# A nanobody against dihydrodipicolinate reductase

A glycine, with no side chain of its own, lay between an isoleucine and a valine on one strand of the binding site. The target was dihydrodipicolinate reductase from Pseudomonadota, and the binder was a nanobody (VHH). All structures and outcomes here were computed, and none was measured.

Target sequence: MKLKLGNTGRALAAALALSAAAGGALAQNFITSKAEVEQLLSGATFIGVYLRTESAYTLKFGSDGMLTDTTGAKARWWVDEQARYCREWLDGKLKGNTACMNVEFEDGQVALYSEGKKVVEGIVTGN

Starting nanobody: QLQLVESGGGLVQAGGSMRLSCAASGSSGKYVSGWHRQAPGKQRELVAAITDDIIYYDDSVKGRFTISRDNTKNTVYLQMNSLKVEDTAVYYCARLVFRGGSSRMYWGQGTQVTVSS

A model of the two together, with the target as the first chain:
């Protein structure tokens, strides 16, 4: 799968930026390899926005399986056998909350999906 | 359609300073603005980002770089002080813009920053 520059649109349809979709019945944009999700996130910083509230936040993903948010709250993170990013909050207001989300990545932009719905979008850096 | 134009790059000696500007045309609503860089042979990396509530810096630039914005000019700045040879890169501004539950990433064309020893 190839990454595209963010200037692709209808007016630029003649300039093909190839994005090879993962196979399947629909062109699913999710990363389907556990190792690819691990490589994307391990050691990375994510700056995201919850789409429902438009509230921004930062996650720093440790290669040791720990992450820290903007407030210093800590979570355990891992990737499951369905290539979903999972985390369990260990402190803060959401202590004990566990969720797993499918990961879409294109051109430095990450989107997270919960139960088929996009819930977070942001940018990822530095791994 | 949003367009981003970087300016302010060039050649500077180590220890010097430089200010990059990223002017946007046609943007509205909430956004995350960032400065990324790509050194020869390396992957593009985020060095700083700014939102309404959060300012982020990569550890390699903390204390030396300052991101800021002027919404009246629709412009985001990167003040770079105490420059090092390893800061040499093409610098790109980016903006993730949110509208009605969706988002879109926009990139500038890049400006070269070269730090000589």

Numbering is sequential along each chain and follows no antibody scheme. Every swap was made in the binder, on the best design so far.

## The CDR3 side chains

The first step, leucine in place of Met105 in CDR3, was predicted to be neutral. Methionine had rested against the target's Gln109 and Ile123, whereas the shorter leucine reached only Gln109. The contact with Ile123 apparently mattered little from this position, and the starting design was retained.

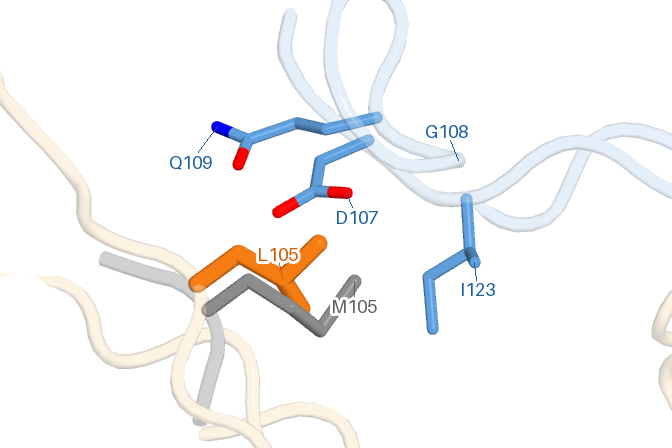
Leucine in place of Met105, with the old side chain gray, the new one orange, and target residues Asp107, Gly108, Gln109 and Ile123 blue. Here and below, any dashes link polar atoms that lie close in one sampled model; a bond that most other predictions lack is treated as absent in the text.

Methionine in place of Phe98, also in CDR3, came out about level in the prediction. The ring had covered the target's Val49 and Leu51, and methionine kept only Val49. A flexible nonpolar chain seemed an adequate substitute on this hydrophobic patch, but it offered no advantage and Phe98 stayed.

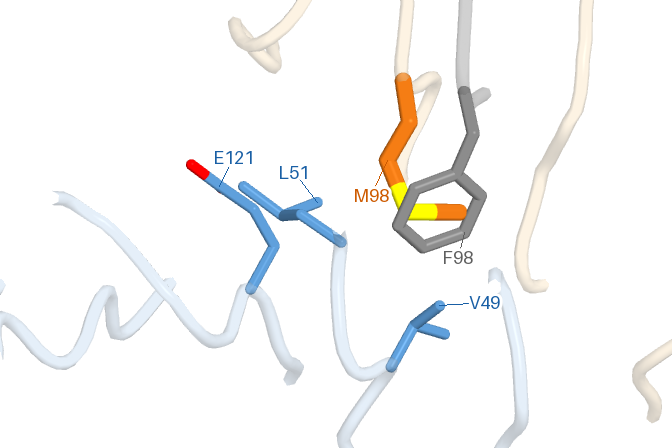
Methionine in place of Phe98, with target residues Val49, Leu51 and Glu121.

The next step combined asparagine in place of Leu96 with serine in place of Arg99, and predicted binding was weaker. Leu96 had lain against the target's Gln109, Gly122 and Ile123, while Arg99 had no consistent partner. The variant could not be placed reliably on the target, so its contacts were unknown. Losing the leucine's nonpolar surface was a plausible cause, but this step did not separate the two CDR3 swaps. Both were dropped.

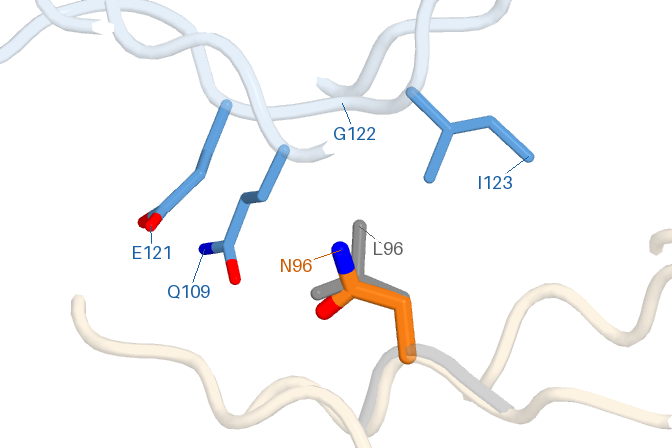
Asparagine in place of Leu96, overlaid on the earlier design's pose, with target residues Gln109, Glu121, Gly122 and Ile123.

## CDR2 beside the target's Ala56

Valine in place of Thr51 came out far ahead in the prediction. Both residues touched the target's Ala56, but valine has a methyl group where threonine has a hydroxyl, which probably suited the nonpolar alanine better. The pose also shifted. The binder's Lys30 and Val32 gained contacts with the target's Val49 and Gly48, respectively, while its Ile54 left the target's Tyr57 and its Ser103 stopped packing against the target's Glu121. Some of the benefit may have come from this repositioning. The Val51 variant became the best design so far.

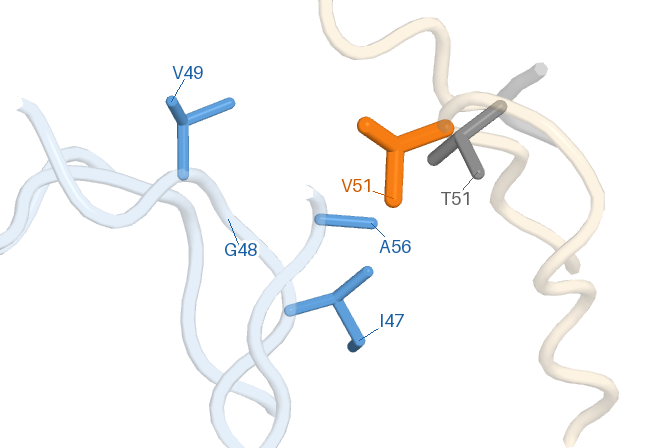
Valine in place of Thr51, with target residues Ile47, Gly48, Val49 and Ala56.

Leucine in place of the neighboring Asp52 was disfavored by the calculation. Aspartate had leaned on the target's Ala56, and leucine touched both Ala56 and Ser55, but the binder's Lys30 lost its contact with the target's Val49. The added local contact may have come at the cost of disturbing CDR1, and Asp52 was kept.

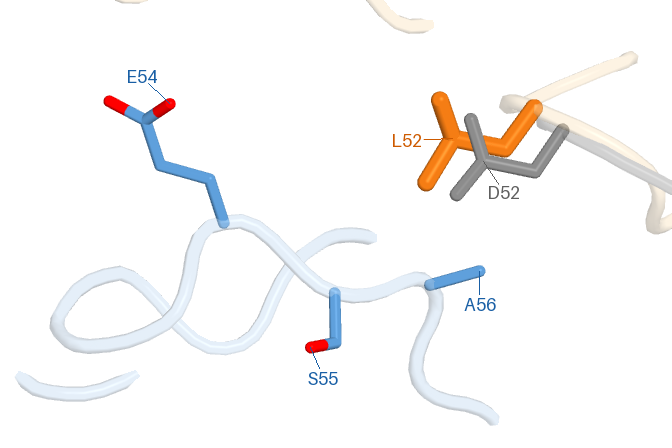
Leucine in place of Asp52, with target residues Glu54, Ser55 and Ala56.

## The face of the target's strands

With aspartate in place of Val32 in CDR1, predicted binding was much weaker. Valine had sat against the target's Gly48 and Ile123, and no dependable pose emerged for the variant. A glycine leaves room on a strand for a side chain to approach, but a carboxylate there would probably have to shed water without finding a charged partner. The swap was discarded.

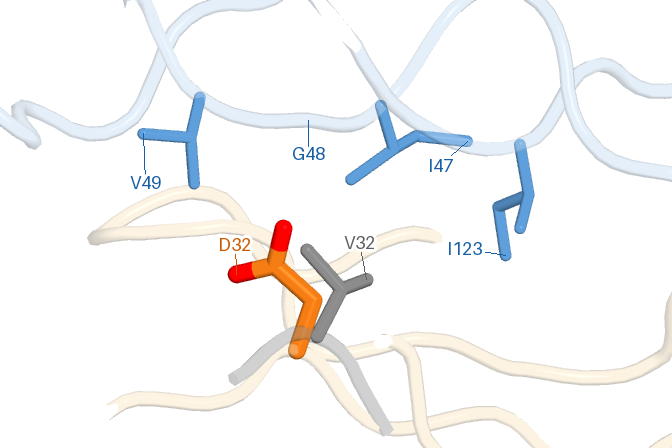
Aspartate in place of Val32, overlaid on the earlier design's pose, with target residues Ile47, Gly48, Val49 and Ile123.

Asparagine in place of Leu96, this time alone, was predicted to be strongly deleterious. In the best design so far, leucine lay against the target's Gln109, Glu121 and Gly122. Asparagine only grazed Gln109 and Gly122, the pose moved, and the binder's Val32 lost the target's Ile123. This suggested that Leu96 both filled its own space and helped hold CDR1 in position. Leucine stayed.

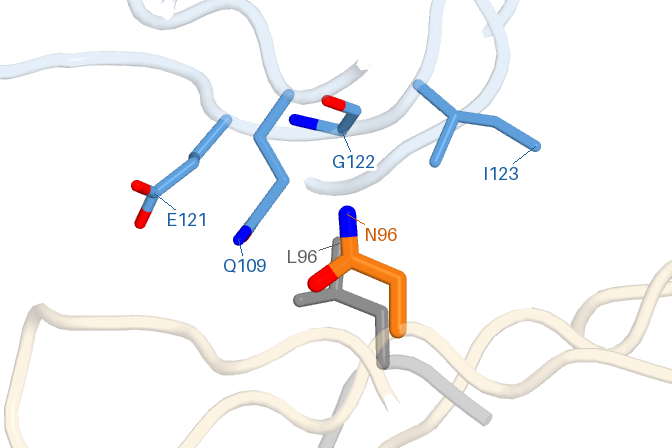
Asparagine in place of Leu96, with target residues Gln109, Glu121, Gly122 and Ile123.

Threonine in place of Ile54 in CDR2, together with aspartate in place of Phe98 in CDR3, came out behind in the prediction. Isoleucine had fitted against the target's Ala56 and Thr58, while threonine merely brushed these and Ile47. Phenylalanine had covered the target's Val49, Leu51 and Glu121, whereas aspartate brought a negative charge close to that glutamate. The binder's Val51 gained a contact with the target's Ile47. Looser packing and charge repulsion could each have contributed, and neither swap was kept.

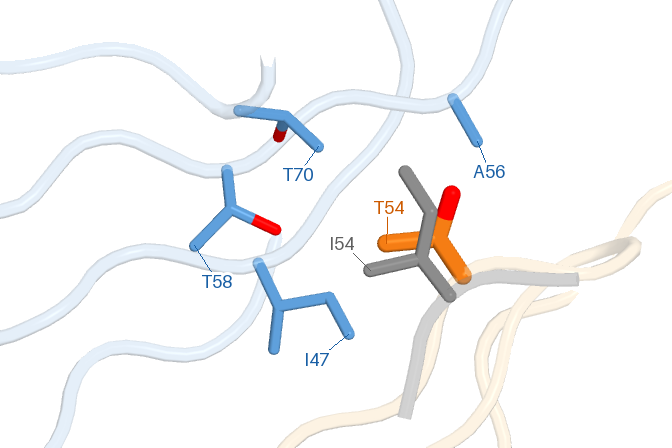
Threonine in place of Ile54, with target residues Ile47, Ala56, Thr58 and Thr70.

## Around the target's Glu121 and Ala56

Glycine in place of Ser103 in CDR3 was favored by the calculation. Serine had formed hydrogen bonds with the target's Gln109 and Glu121, and glycine bonded to the same partners through its backbone. The hydroxyl thus appeared dispensable, and removing the side chain may have let the loop settle more easily against the target. Gly103 joined Val51 in the best design so far.

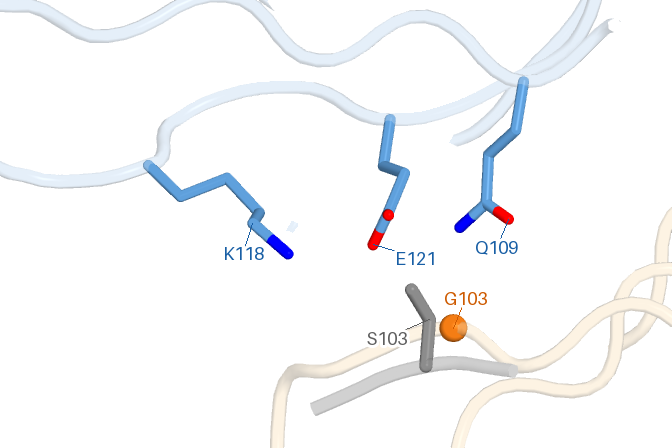
Glycine in place of Ser103, with target residues Gln109, Lys118 and Glu121.

Serine in place of Ile54, paired with methionine in place of Gly101, weakened predicted binding. In CDR3, glycine had scarcely reached the target's Leu51, and methionine made fuller contact with Leu51 and Lys118. In CDR2, serine only skimmed the target's Ala56, Thr58 and Thr70, where isoleucine had rested on the first two. The binder's Asp52 also gained a hydrogen bond to the backbone of the target's Ala56. Losing the isoleucine may have outweighed these gains, although neither swap was tested alone. The pair was set aside.

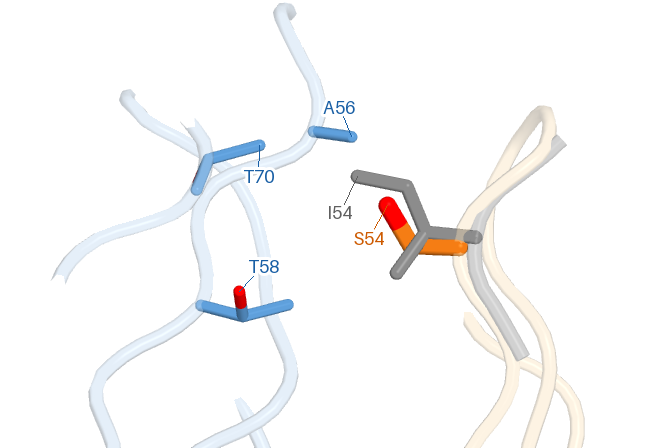
Serine in place of Ile54, with target residues Ala56, Thr58 and Thr70.

Glutamate in place of Leu96 fell far behind in the prediction. It kept leucine's contacts with the target's Gln109 and Gly122 and added a hydrogen bond to Gln109, but it put a negative charge beside Glu121. The binder's Val32 also lost the target's Ile123, and its framework Arg44 lost a salt bridge to the target's Asp107. As with asparagine, a polar group seemed a poor replacement for leucine, here probably aggravated by repulsion. Leu96 was retained.

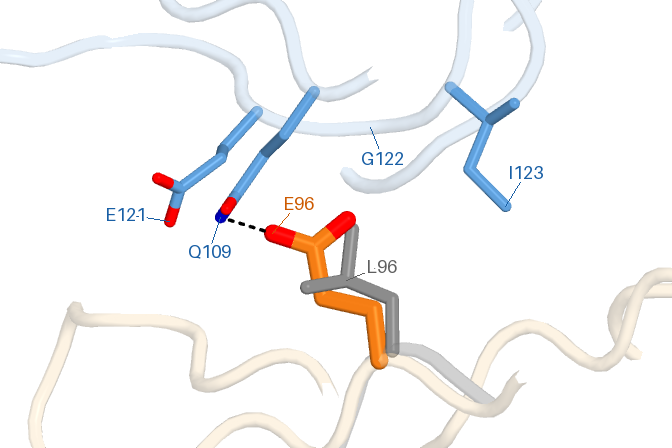
Glutamate in place of Leu96, with target residues Gln109, Glu121, Gly122 and Ile123.

Valine in place of Asp52 was heavily disfavored by the calculation. Like aspartate, it touched the target's Ala56, and the binder's Met105 gained the target's Ile123. However, the binder's Lys30 lost both its contact with the target's Val49 and its hydrogen bond to the backbone of the target's Glu54. Both nonpolar replacements for Asp52 had therefore loosened Lys30, suggesting that the aspartate helped position it. The swap was not carried forward.

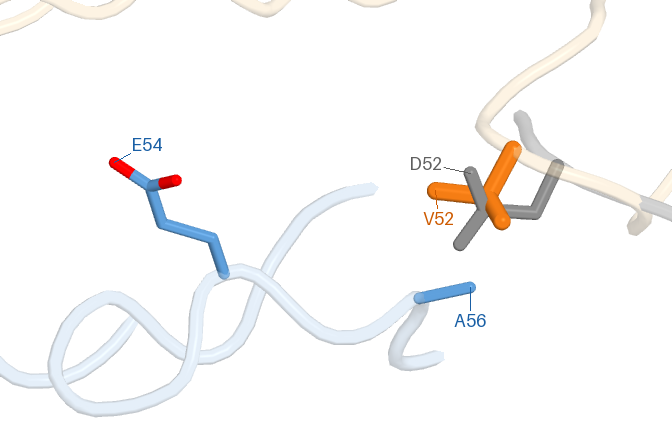
Valine in place of Asp52, with target residues Glu54 and Ala56.

## The target's Val49 and Leu51 patch

With tryptophan in place of Gly103, predicted binding was far weaker. The large ring lay against the target's Val49, Leu51 and Glu121, exactly the contacts that the binder's Phe98 now lost. The backbone hydrogen bond to the target's Gln109 survived, but the one to Glu121 did not. Tryptophan appeared to displace a useful neighbor, and new contacts from the binder's Ala49 and Met105 to the target's Ile47 and Ile123, respectively, did not compensate. Glycine remained.

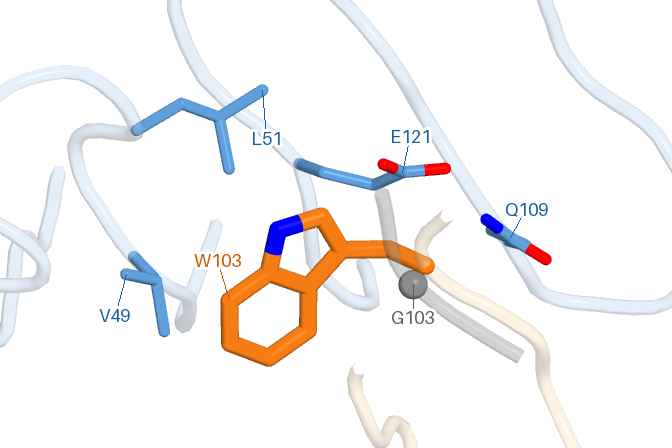
Tryptophan in place of Gly103, with target residues Val49, Leu51, Gln109 and Glu121.

Asparagine in place of Phe98 was predicted to be deleterious. It still touched the target's Glu121 and formed a hydrogen bond with it, but gave up the ring's contacts with Val49 and Leu51. Since methionine had been tolerated earlier, nonpolar cover of this patch seemed worth more than an extra hydrogen bond. The binder's Met105 picked up the target's Ile123 without making up the difference, and Phe98 was kept.

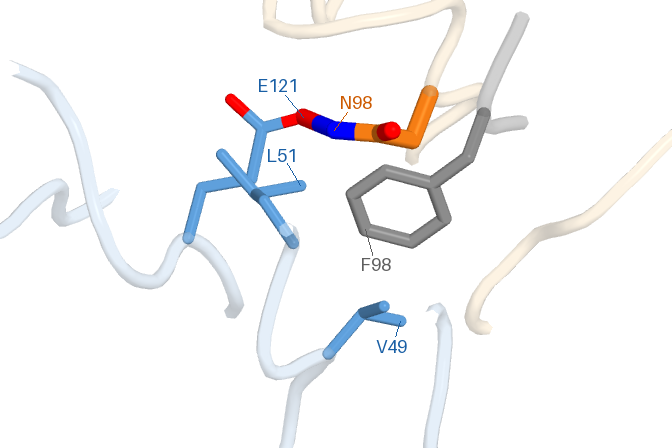
Asparagine in place of Phe98, with target residues Val49, Leu51 and Glu121.

## CDR1 and the tip of CDR3

Arginine in place of Lys30 in CDR1 came out far behind in the prediction. Both positively charged residues lay against the target's Val49 and Glu54 and formed a hydrogen bond to the backbone of Glu54. The contacts did not explain the difference. Lysine stayed.

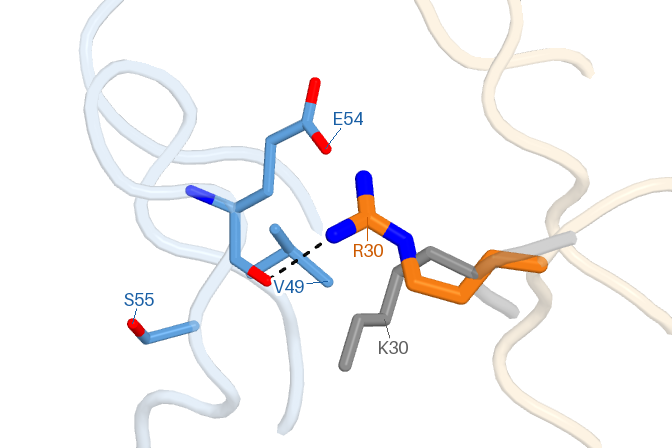
Arginine in place of Lys30, with target residues Val49, Glu54 and Ser55.

A step with histidine in place of Ser102 and serine in place of Gly103 was disfavored by the calculation. Ser102 had lightly brushed the target's Lys118 and Glu121, and histidine found no lasting partner. Ser103 kept hydrogen bonds to the target's Gln109 and Glu121, but the binder's Arg44 lost its salt bridge to the target's Asp107. The result agreed with the earlier preference for Gly103, though histidine's share was unknown. Neither swap was adopted.

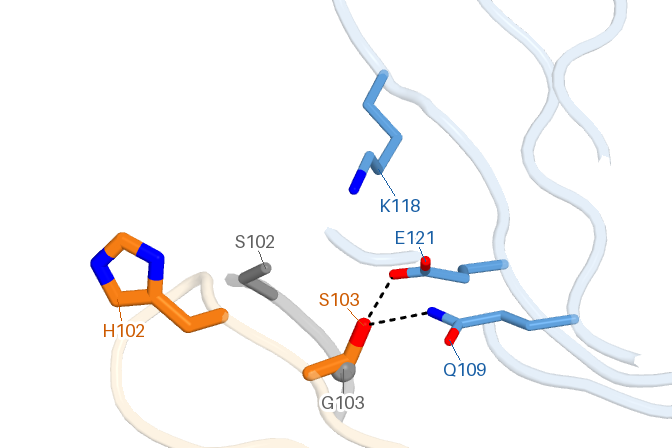
Serine in place of Gly103 and histidine in place of Ser102, with target residues Gln109, Lys118 and Glu121.

With isoleucine in place of Val32 and alanine in place of Ser33, both in CDR1, predicted binding was stronger. Isoleucine kept valine's contacts with the target's Gly48 and Ile123 and extended to Ile47 and Val49, on either side of the glycine. Neither serine nor alanine at binder position 33 touched the target consistently. Fuller occupation of the space over the glycine was a plausible explanation, but an indirect effect of alanine could not be excluded. Both swaps were kept.

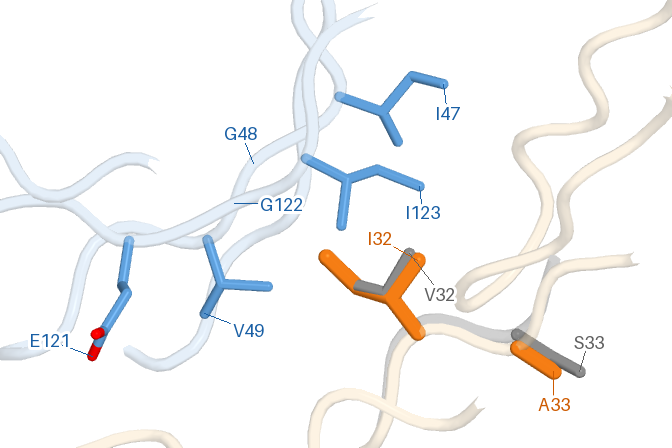
Isoleucine in place of Val32 and alanine in place of Ser33, with target residues Ile47, Gly48, Val49, Glu121, Gly122 and Ile123.

## The whole interface

The best design overall carried Ile32, Ala33, Val51 and Gly103. It came out far ahead of the starting nanobody in the prediction, and its interface was modelled with confidence.

Final nanobody: QLQLVESGGGLVQAGGSMRLSCAASGSSGKYIAGWHRQAPGKQRELVAAIVDDIIYYDDSVKGRFTISRDNTKNTVYLQMNSLKVEDTAVYYCARLVFRGGSGRMYWGQGTQVTVSS

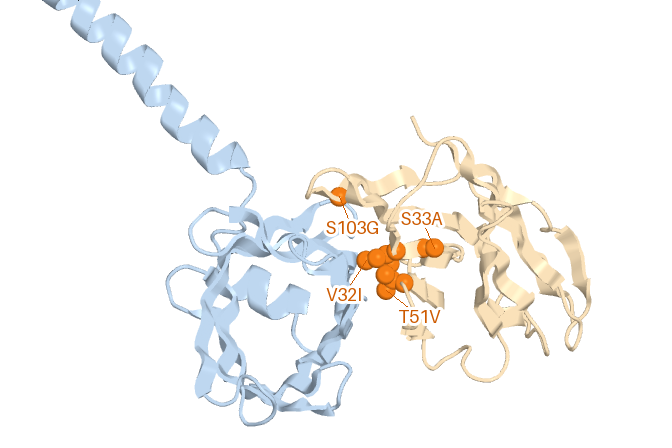
The final complex, with the target pale blue, the binder pale orange, and side chains that differ from the start as orange spheres.

The predictions favored nonpolar side chains across the target's strands: Ile32, introduced together with Ala33, over the target's Gly48 and its neighbors, Val51 against the target's Ala56, and Leu96 against its Gln109 and Gly122. Phe98 covered the target's Val49 and Leu51, with methionine tolerated in the starting design. The binder's Ile54 spanned the target's Ala56 to Thr58, although its smaller polar replacements were tried only in paired swaps. The binder's Leu46, Tyr56 and Trp107 also made contact but were never varied.

Elsewhere in the binder, the calculation preferred Lys30 for its place beside the target's Glu54, aspartate at position 52, and glycine at position 103, whose backbone bonded to the target's Gln109 and Glu121. It disfavored aspartate at binder position 32, polar or acidic residues at 96 and 98, leucine or valine at 52, arginine at 30, and tryptophan at 103. Added contacts or hydrogen bonds did not by themselves improve predicted binding, particularly when a neighboring residue lost its hold on the target.